User: My target is an NlpC/P60 domain-containing protein from Bacillus, possibly just one domain of it: MNETDSSSSSSGVVDLATKLLGKPYVFGADGPNAFDCSGFISYVFKNNGYKIGRNSVAGYWGMVTKISDPQPGDLVFLQNTYKAGPSHLGIYVGNGEYIHAADETTGVIKSKINSSYTQKHFLGYARFSK

The starting design is a 73-residue minibinder: MSEELKKLRRELMEVYDDIDENGISAELRKKYAPVLKKFQYYMANPELYKDSKFFKSGQKILQELIDKLIAVQ

Predicted complex (target, then binder):
Amino acid sequence: MNETDSSSSSSGVVDLATKLLGKPYVFGADGPNAFDCSGFISYVFKNNGYKIGRNSVAGYWGMVTKISDPQPGDLVFLQNTYKAGPSHLGIYVGNGEYIHAADETTGVIKSKINSSYTQKHFLGYARFSK
Amino acid sequence: MSEELKKLRRELMEVYDDIDENGISAELRKKYAPVLKKFQYYMANPELYKDSKFFKSGQKILQELIDKLIAVQ
Repeated sequence: MNETDSSSSSSGVVDLATKLLGKPYVFGADGPNAFDCSGFISYVFKNNGYKIGRNSVAGYWGMVTKISDPQPGDLVFLQNTYKAGPSHLGIYVGNGEYIHAADETTGVIKSKINSSYTQKHFLGYARFSK
Repeated sequence: MSEELKKLRRELMEVYDDIDENGISAELRKKYAPVLKKFQYYMANPELYKDSKFFKSGQKILQELIDKLIAVQ
């Protein structure tokens, strides 16, 4: 039974993100069969009881609580990828890893915070309210 | 993918970001008119993007978004 509001559970966020590994990246897509970067975020959090709509990465960055010590289910923001400023994000899943809809070649994958690409583009960790 | 196509990809991503942030409007249509014109040229000439997964997989969604932006009053 799918639960639409499991009290904004961070374990539900990580579980759903993990189930979506390998799904294709399609620009403008927001699930359930394909995602772009922000579409992946909106899909996972909406299906875990968060009251959020689709937004750009920069839009999400403006509404989230910035944090320094992430827990599984928190957000990882990157900057200066295809444009200057906040431009990519994913879901922190613990152990120095995050899941994200990376690009049309790789799809939804797990990546390391300590990778050279992530460190070069690192902006910060954050958390949605409720 | 050619350098011109890579640039168009980035420009279209920025169009989508602006729409996500601010909604569709005639002001945004005017702001991005050159990008929209370039997109329509590429869609009419499929050989220009035959090697691009971005355009091939996203073509329908991109076209639908652009049509909405063109049609706004």

Where does it sit on the target?

Expert: The site consists mostly of loops. It includes the target's Tyr25 to Ala29, with Phe27 in the middle, along with Arg54 to Ser56, Tyr82, Lys83 and Glu104. The binder meets these with helices 1 and 3. Every structure and outcome here is predicted, and none is measured.

User: Call the best design at each point the parent. Determine whether binding rises after changing the binder's Glu21 to Asn.

Expert: No, predicted binding falls sharply. Glu21, in helix 1, rests against the target's Ser56 and hydrogen bonds to it. The variant has no reliable modelled pose, but the shorter, uncharged Asn may be unable to keep that bond.

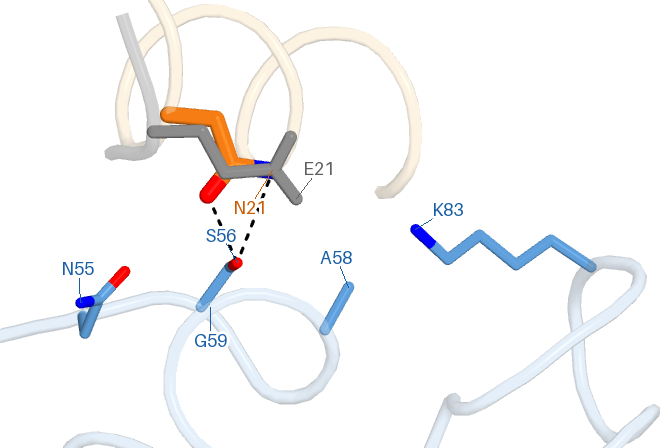
Glu21 to Asn, with the old side chain in gray, the new one in orange and target residues, including Asn55, Ser56 and Lys83, in blue. These views use one predicted model apiece and draw its polar contacts as dashes; the discussion ignores those that don't recur across predictions.

User: Can you tell me whether Phe54 to Tyr damages the interface?

Expert: Yes, binding is expected to suffer badly. The binder's Phe54, in helix 3, lies against the target's Phe27 and Glu104. With Tyr, the binder cannot be placed with confidence. The only addition is a hydroxyl, so the spot may lack room or a polar partner for it.

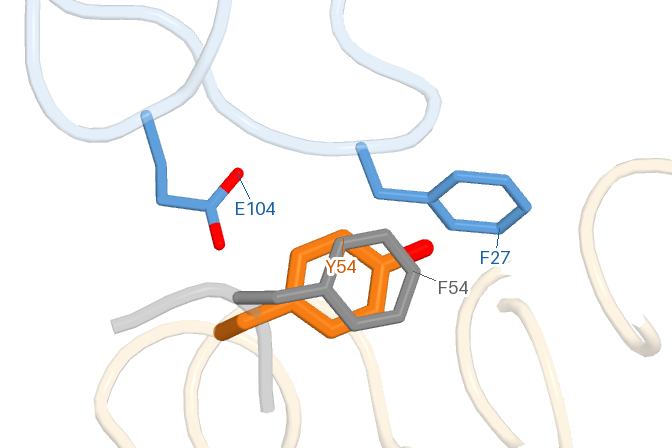
Phe54 to Tyr, beside the target's Phe27 and Glu104.

User: Rank Glu14 to Phe against the parent: which binds more strongly?

Expert: The parent is predicted to bind more strongly. Glu14, in binder helix 1, only grazes the target's Tyr82 and Lys83. A rigid ring may fit poorly there, though the variant's pose is too uncertain to show this.

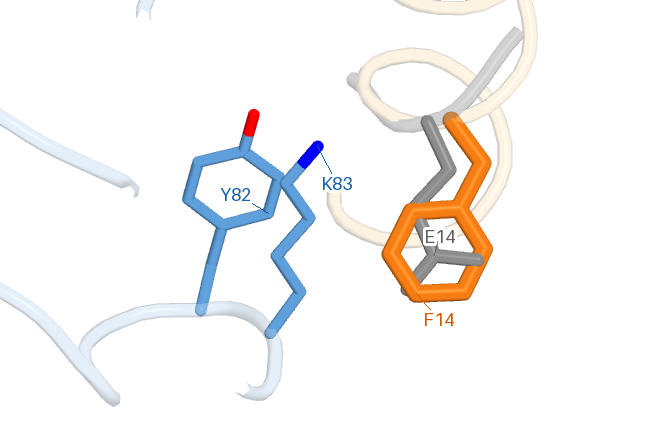
Glu14 to Phe, near the target's Tyr82 and Lys83.

User: Does Phe54 to Leu reduce binding?

Expert: Yes, it greatly reduces predicted binding, and no dependable pose emerges. Leu is still hydrophobic, which suggests that the contact with the target's Phe27 and Glu104 also depends on the size or flat shape of Phe.

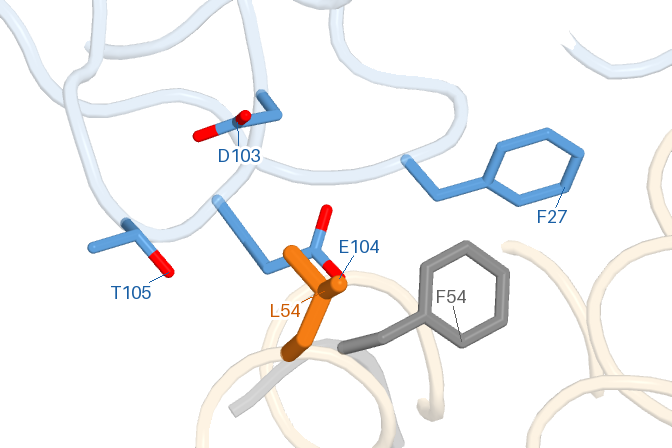
Phe54 to Leu, laid onto the parent's pose near the target's Phe27 and Glu104.

User: Should Phe54 to His be avoided?

Expert: Yes, computed binding drops steeply, and the binder's placement becomes unclear. His keeps a flat ring, but a smaller and more polar one, probably a poorer partner for the target's Phe27.

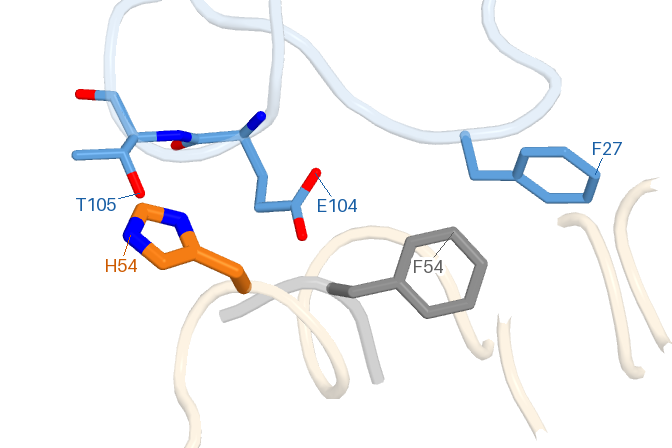
Phe54 to His, overlaid on the parent's pose with the target's Phe27, Glu104 and Thr105.

User: Determine whether binding rises after Ser57 to Glu.

Expert: No, it is predicted to fall a long way. Ser57, in binder helix 3, brushes the target's Tyr25 and Val26. The variant gives no trustworthy pose, but a longer, charged side chain may be hard to accommodate beside these largely nonpolar residues.

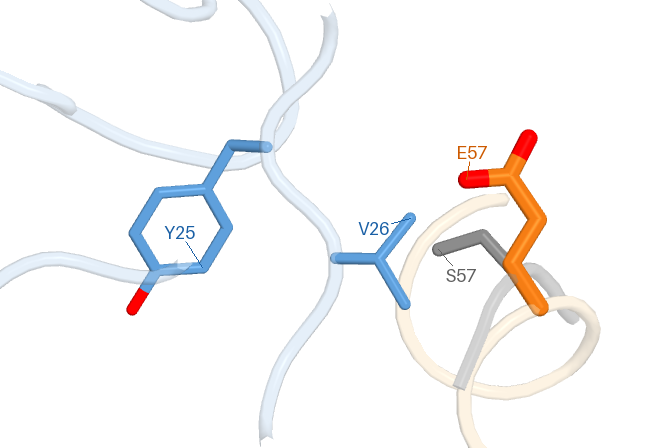
Ser57 to Glu, laid onto the parent's pose beside the target's Tyr25 and Val26.

User: Can you tell me whether Arg9 to Asn damages the interface?

Expert: Yes, modelled binding suffers heavily. Arg9, in binder helix 1, forms a salt bridge with the target's Glu104. The variant's contacts are uncertain, but Asn has neither the charge nor the reach for that pairing, a likely cause of the loss.

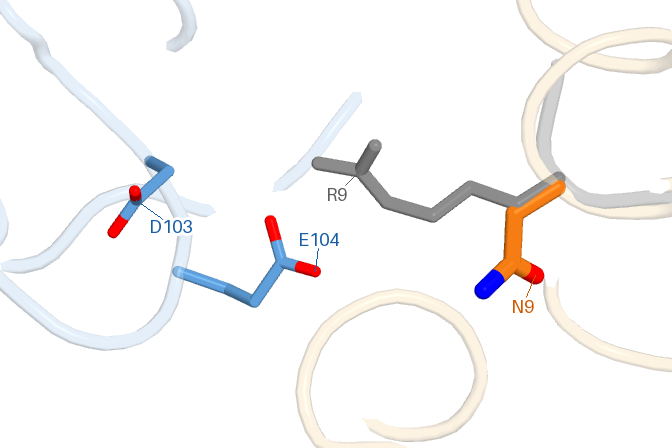
Arg9 to Asn, overlaid on the parent's pose near the target's Asp103 and Glu104.

User: Rank Tyr16 to His against the parent.

Expert: The variant appears far stronger in the predictions and becomes the parent. Tyr16, in binder helix 1, touches the target's Phe27, Gly28 and Arg54 and hydrogen bonds to the Gly28 backbone. His16 keeps only the Phe27 contact, so the contacts do not explain the gain. Perhaps the smaller ring lets the helix settle more comfortably.

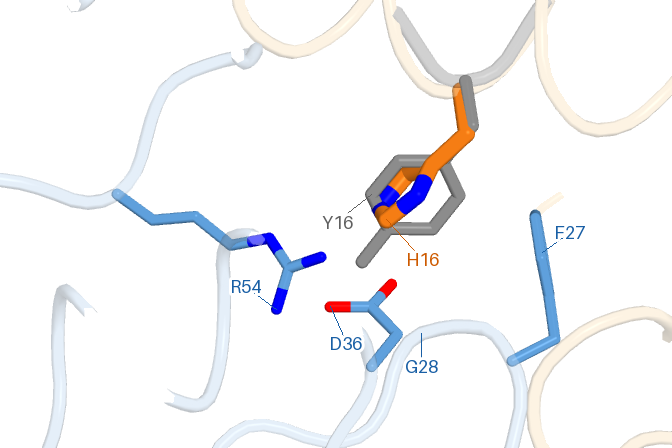
Tyr16 to His, with the target's Phe27, Gly28, Asp36 and Arg54.

User: With His16 in place, does Glu14 to Ile reduce binding?

Expert: No, it increases predicted binding and is carried forward. Where Glu hardly reaches the target's Tyr82 and Lys83, Ile packs against both. The binder's Lys53 also gains a hydrogen bond to the backbone of the target's Glu104. A compact hydrophobic group plausibly suits the Tyr ring and the Lys carbon chain better than bulky Phe does, although the Phe variant has a different parent.

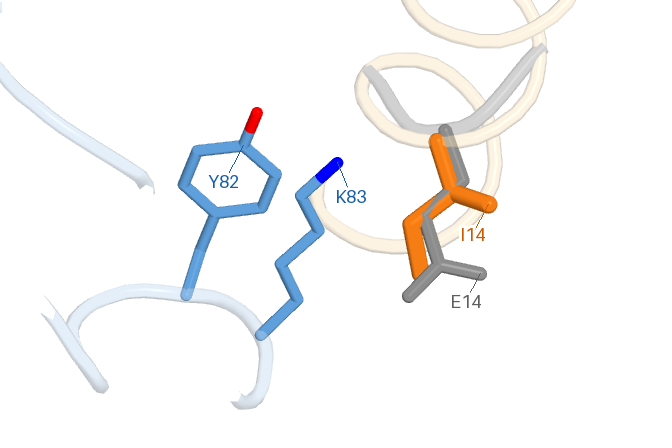
Glu14 to Ile, beside the target's Tyr82 and Lys83.

User: Should Asp17 to Glu be avoided?

Expert: Yes, expected binding drops sharply. Asp17, in binder helix 1, touches the target's Ser56, hydrogen bonds to Tyr82 and forms a salt bridge with Lys83. Glu keeps the Ser56 and Lys83 contacts but trades the Tyr82 bond for one to the target's Val57 backbone, while the binder's Glu21 stops packing against Ser56. The extra methylene seems to upset a closely spaced polar network.

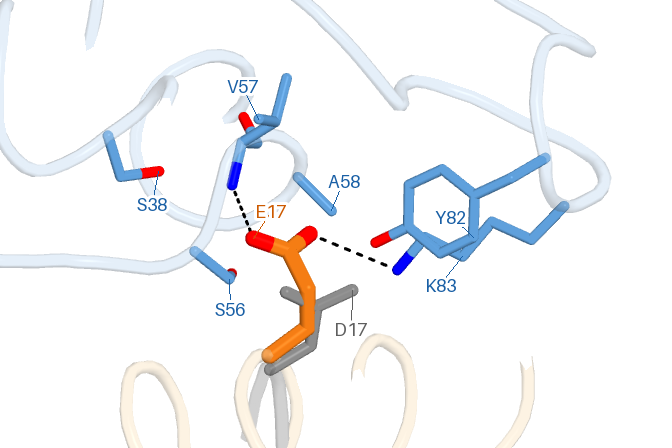
Asp17 to Glu, among the target's Ser56, Val57, Tyr82 and Lys83.

User: Determine whether binding rises after Ser57 to Phe.

Expert: No, computed binding falls. Ser skims the target's Tyr25 and Val26, whereas Phe skims only Val26, and the binder's Lys53 loses its hydrogen bond to the target's Glu104 backbone. Together with the Glu variant, this suggests that position 57 favors a small residue.

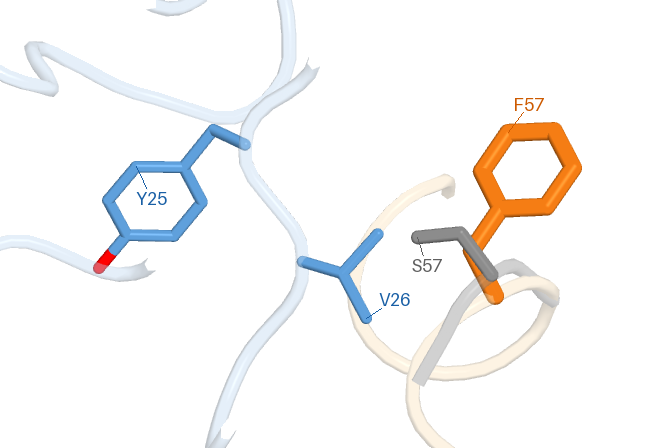
Ser57 to Phe, near the target's Tyr25 and Val26.

User: Can you tell me whether Leu12 to Ile damages the interface?

Expert: Yes, binding is predicted to suffer greatly. Leu12, in binder helix 1, makes only glancing contact with the target's Phe27, yet the variant has no convincing pose. So light a contact explains little. Ile branches closer to the backbone, which might disturb the binder's own helix packing.

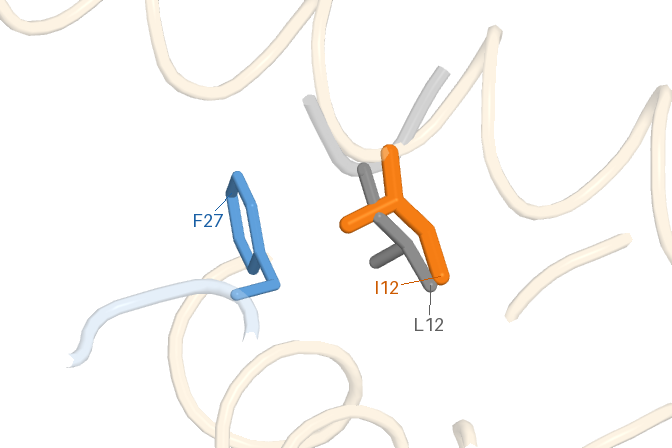
Leu12 to Ile, with the target's Phe27.

User: Rank Gly58 to Ile against the parent.

Expert: The parent is predicted to bind far more strongly. Gly58, in binder helix 3, scarcely meets the target's Val26 and Phe27. Ile packs against Phe27, as the binder's Leu12 and Ile61 now do too. However, the binder's Asp20 stops packing against the target's Arg54, and Lys53 loses both its packing and its hydrogen bond with the target's Glu104. The added bulk may tilt the binder away from those partners.

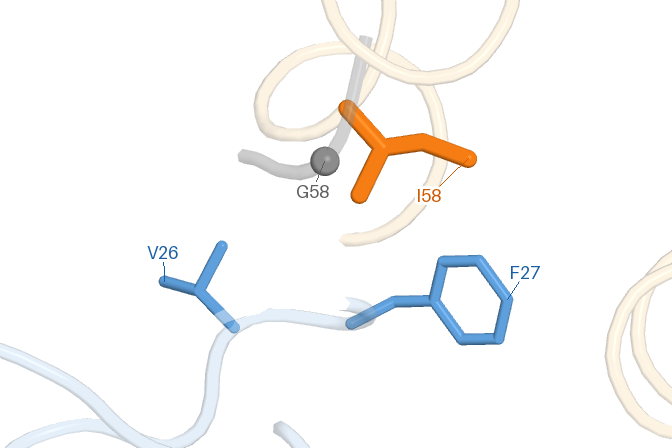
Gly58 to Ile, beside the target's Val26 and Phe27.

User: Does Met13 to Lys reduce binding?

Expert: Yes, it reduces modelled binding by a wide margin. At this position in binder helix 1, both side chains lie against the target's Phe27 and Tyr82, so the contacts alone give no reason. A plausible cost is stripping water from a charged group between two aromatic rings.

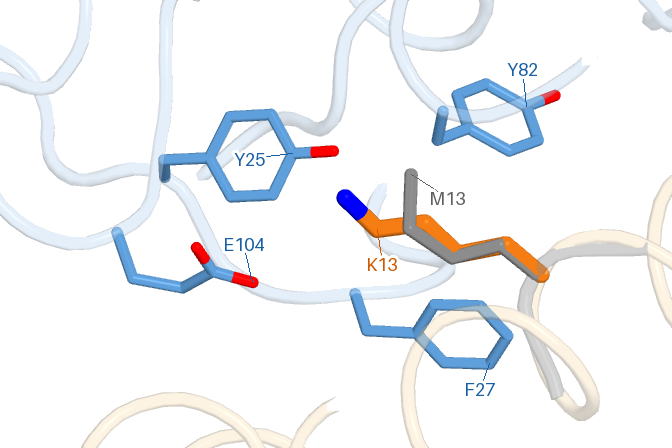
Met13 to Lys, among the target's Tyr25, Phe27, Tyr82 and Glu104.

User: Should Arg9 to Leu be avoided?

Expert: Yes, predicted binding drops steeply. The salt bridge to the target's Glu104 disappears, and Leu finds no lasting partner. The binder's Lys53 also lets go of Glu104, while its Phe54 gains contact with the target's Tyr25. Polar Asn and nonpolar Leu both fare badly, which points to a need for Arg's charge and length.

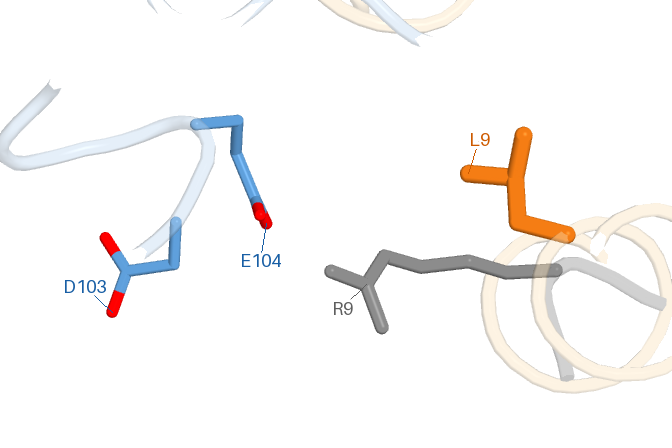
Arg9 to Leu, near the target's Asp103 and Glu104.

User: Determine whether binding rises after Phe54 to Ile.

Expert: No, it falls sharply in the predictions. Ile still touches the target's Phe27 but no longer Glu104. The binder's Lys53 loses its hydrogen bond to the Glu104 backbone, though its Leu12 gains packing on Phe27. With Tyr, Leu and His also disfavored, this position seems to need a full nonpolar ring with nothing added.

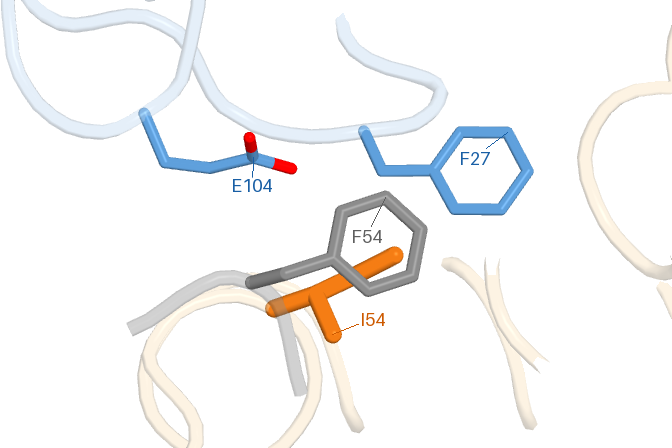
Phe54 to Ile, beside the target's Phe27 and Glu104.

User: Can you tell me whether Asp20 to Met damages the interface?

Expert: No, it is expected to benefit binding, and this variant becomes the parent. Asp20, in binder helix 1, lies along the target's Arg54, Asn55 and Ser56, with a salt bridge to Arg54. Met gives up the bridge but keeps the packing, and the binder's Ile61 and Leu65 gain contact with the target's Phe27. An exposed salt bridge can be worth little in water, so better packing may outweigh it.

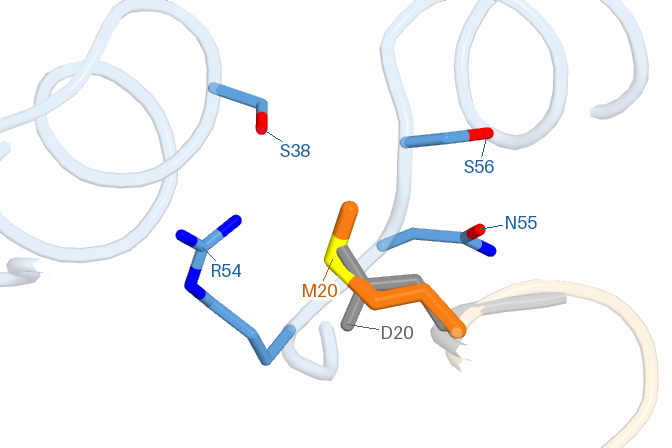
Asp20 to Met, with the target's Ser38, Arg54, Asn55 and Ser56.

User: Rank Ile61 to Leu against the parent: which binds more strongly?

Expert: Neither; their predicted binding looks equivalent, and Ile61 stays. Both side chains, in binder helix 3, cover the target's Phe27, Gly28 and Ala29, so this surface appears to accept either branching pattern.

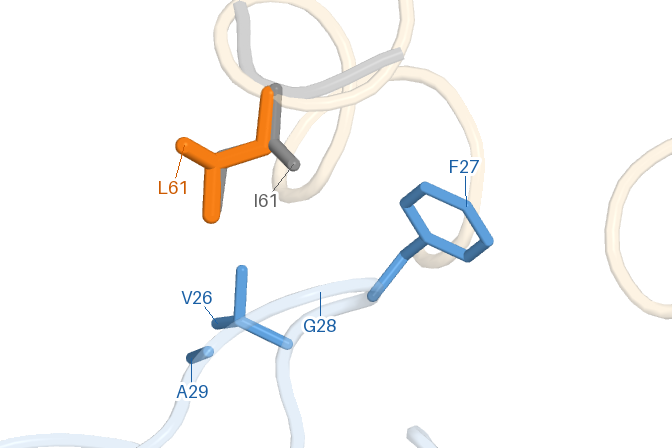
Ile61 to Leu, beside the target's Val26, Phe27, Gly28 and Ala29.

User: Which design is best overall?

Expert: The best carries Tyr16 to His, Glu14 to Ile and Asp20 to Met, all in helix 1. It is predicted to bind far better than the starting design, and its interface is modelled with confidence.

Its sequence is: MSEELKKLRRELMIVHDDIMENGISAELRKKYAPVLKKFQYYMANPELYKDSKFFKSGQKILQELIDKLIAVQ

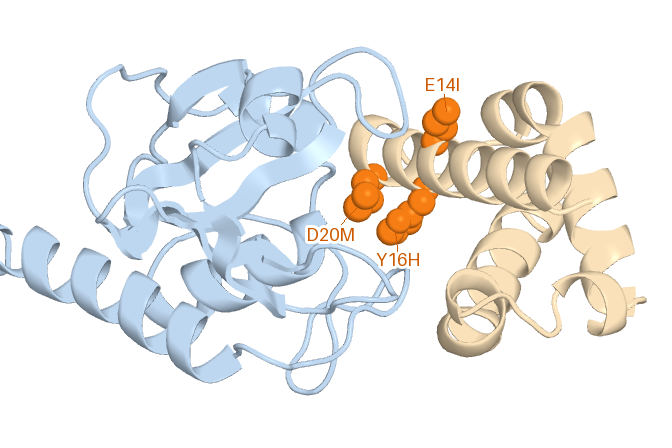
The whole final complex, with the target in pale blue, the binder in pale orange and the side chains that differ from the start as orange spheres.

User: What does this target want from a binder?

Expert: The predictions favor a largely nonpolar surround for the target's Phe27, built from the binder's Met13, His16, Phe54, Ile61, Leu62 and Leu65. Position 54 prefers Phe to every alternative tried, position 16 prefers His to the larger Tyr, and position 61 accepts Ile or Leu. Hydrophobic side chains are also favored over the original acids in two places: Ile14 against the target's Tyr82 and Lys83, and Met20 along its Arg54, Asn55 and Ser56.

The favored polar contacts seem to depend on reach as well as charge. The binder's Arg9 pairs with the target's Glu104, its Asp17 with Tyr82 and Lys83, and its Glu21 with Ser56.

In the binder, the predictions argue against uncharged substitutions at 9, Ile at 12, Lys at 13, Phe at 14, a longer acid at 17 and Asn at 21. They also favor keeping Ser57 and Gly58 small, since added bulk there can cost contacts elsewhere on the interface.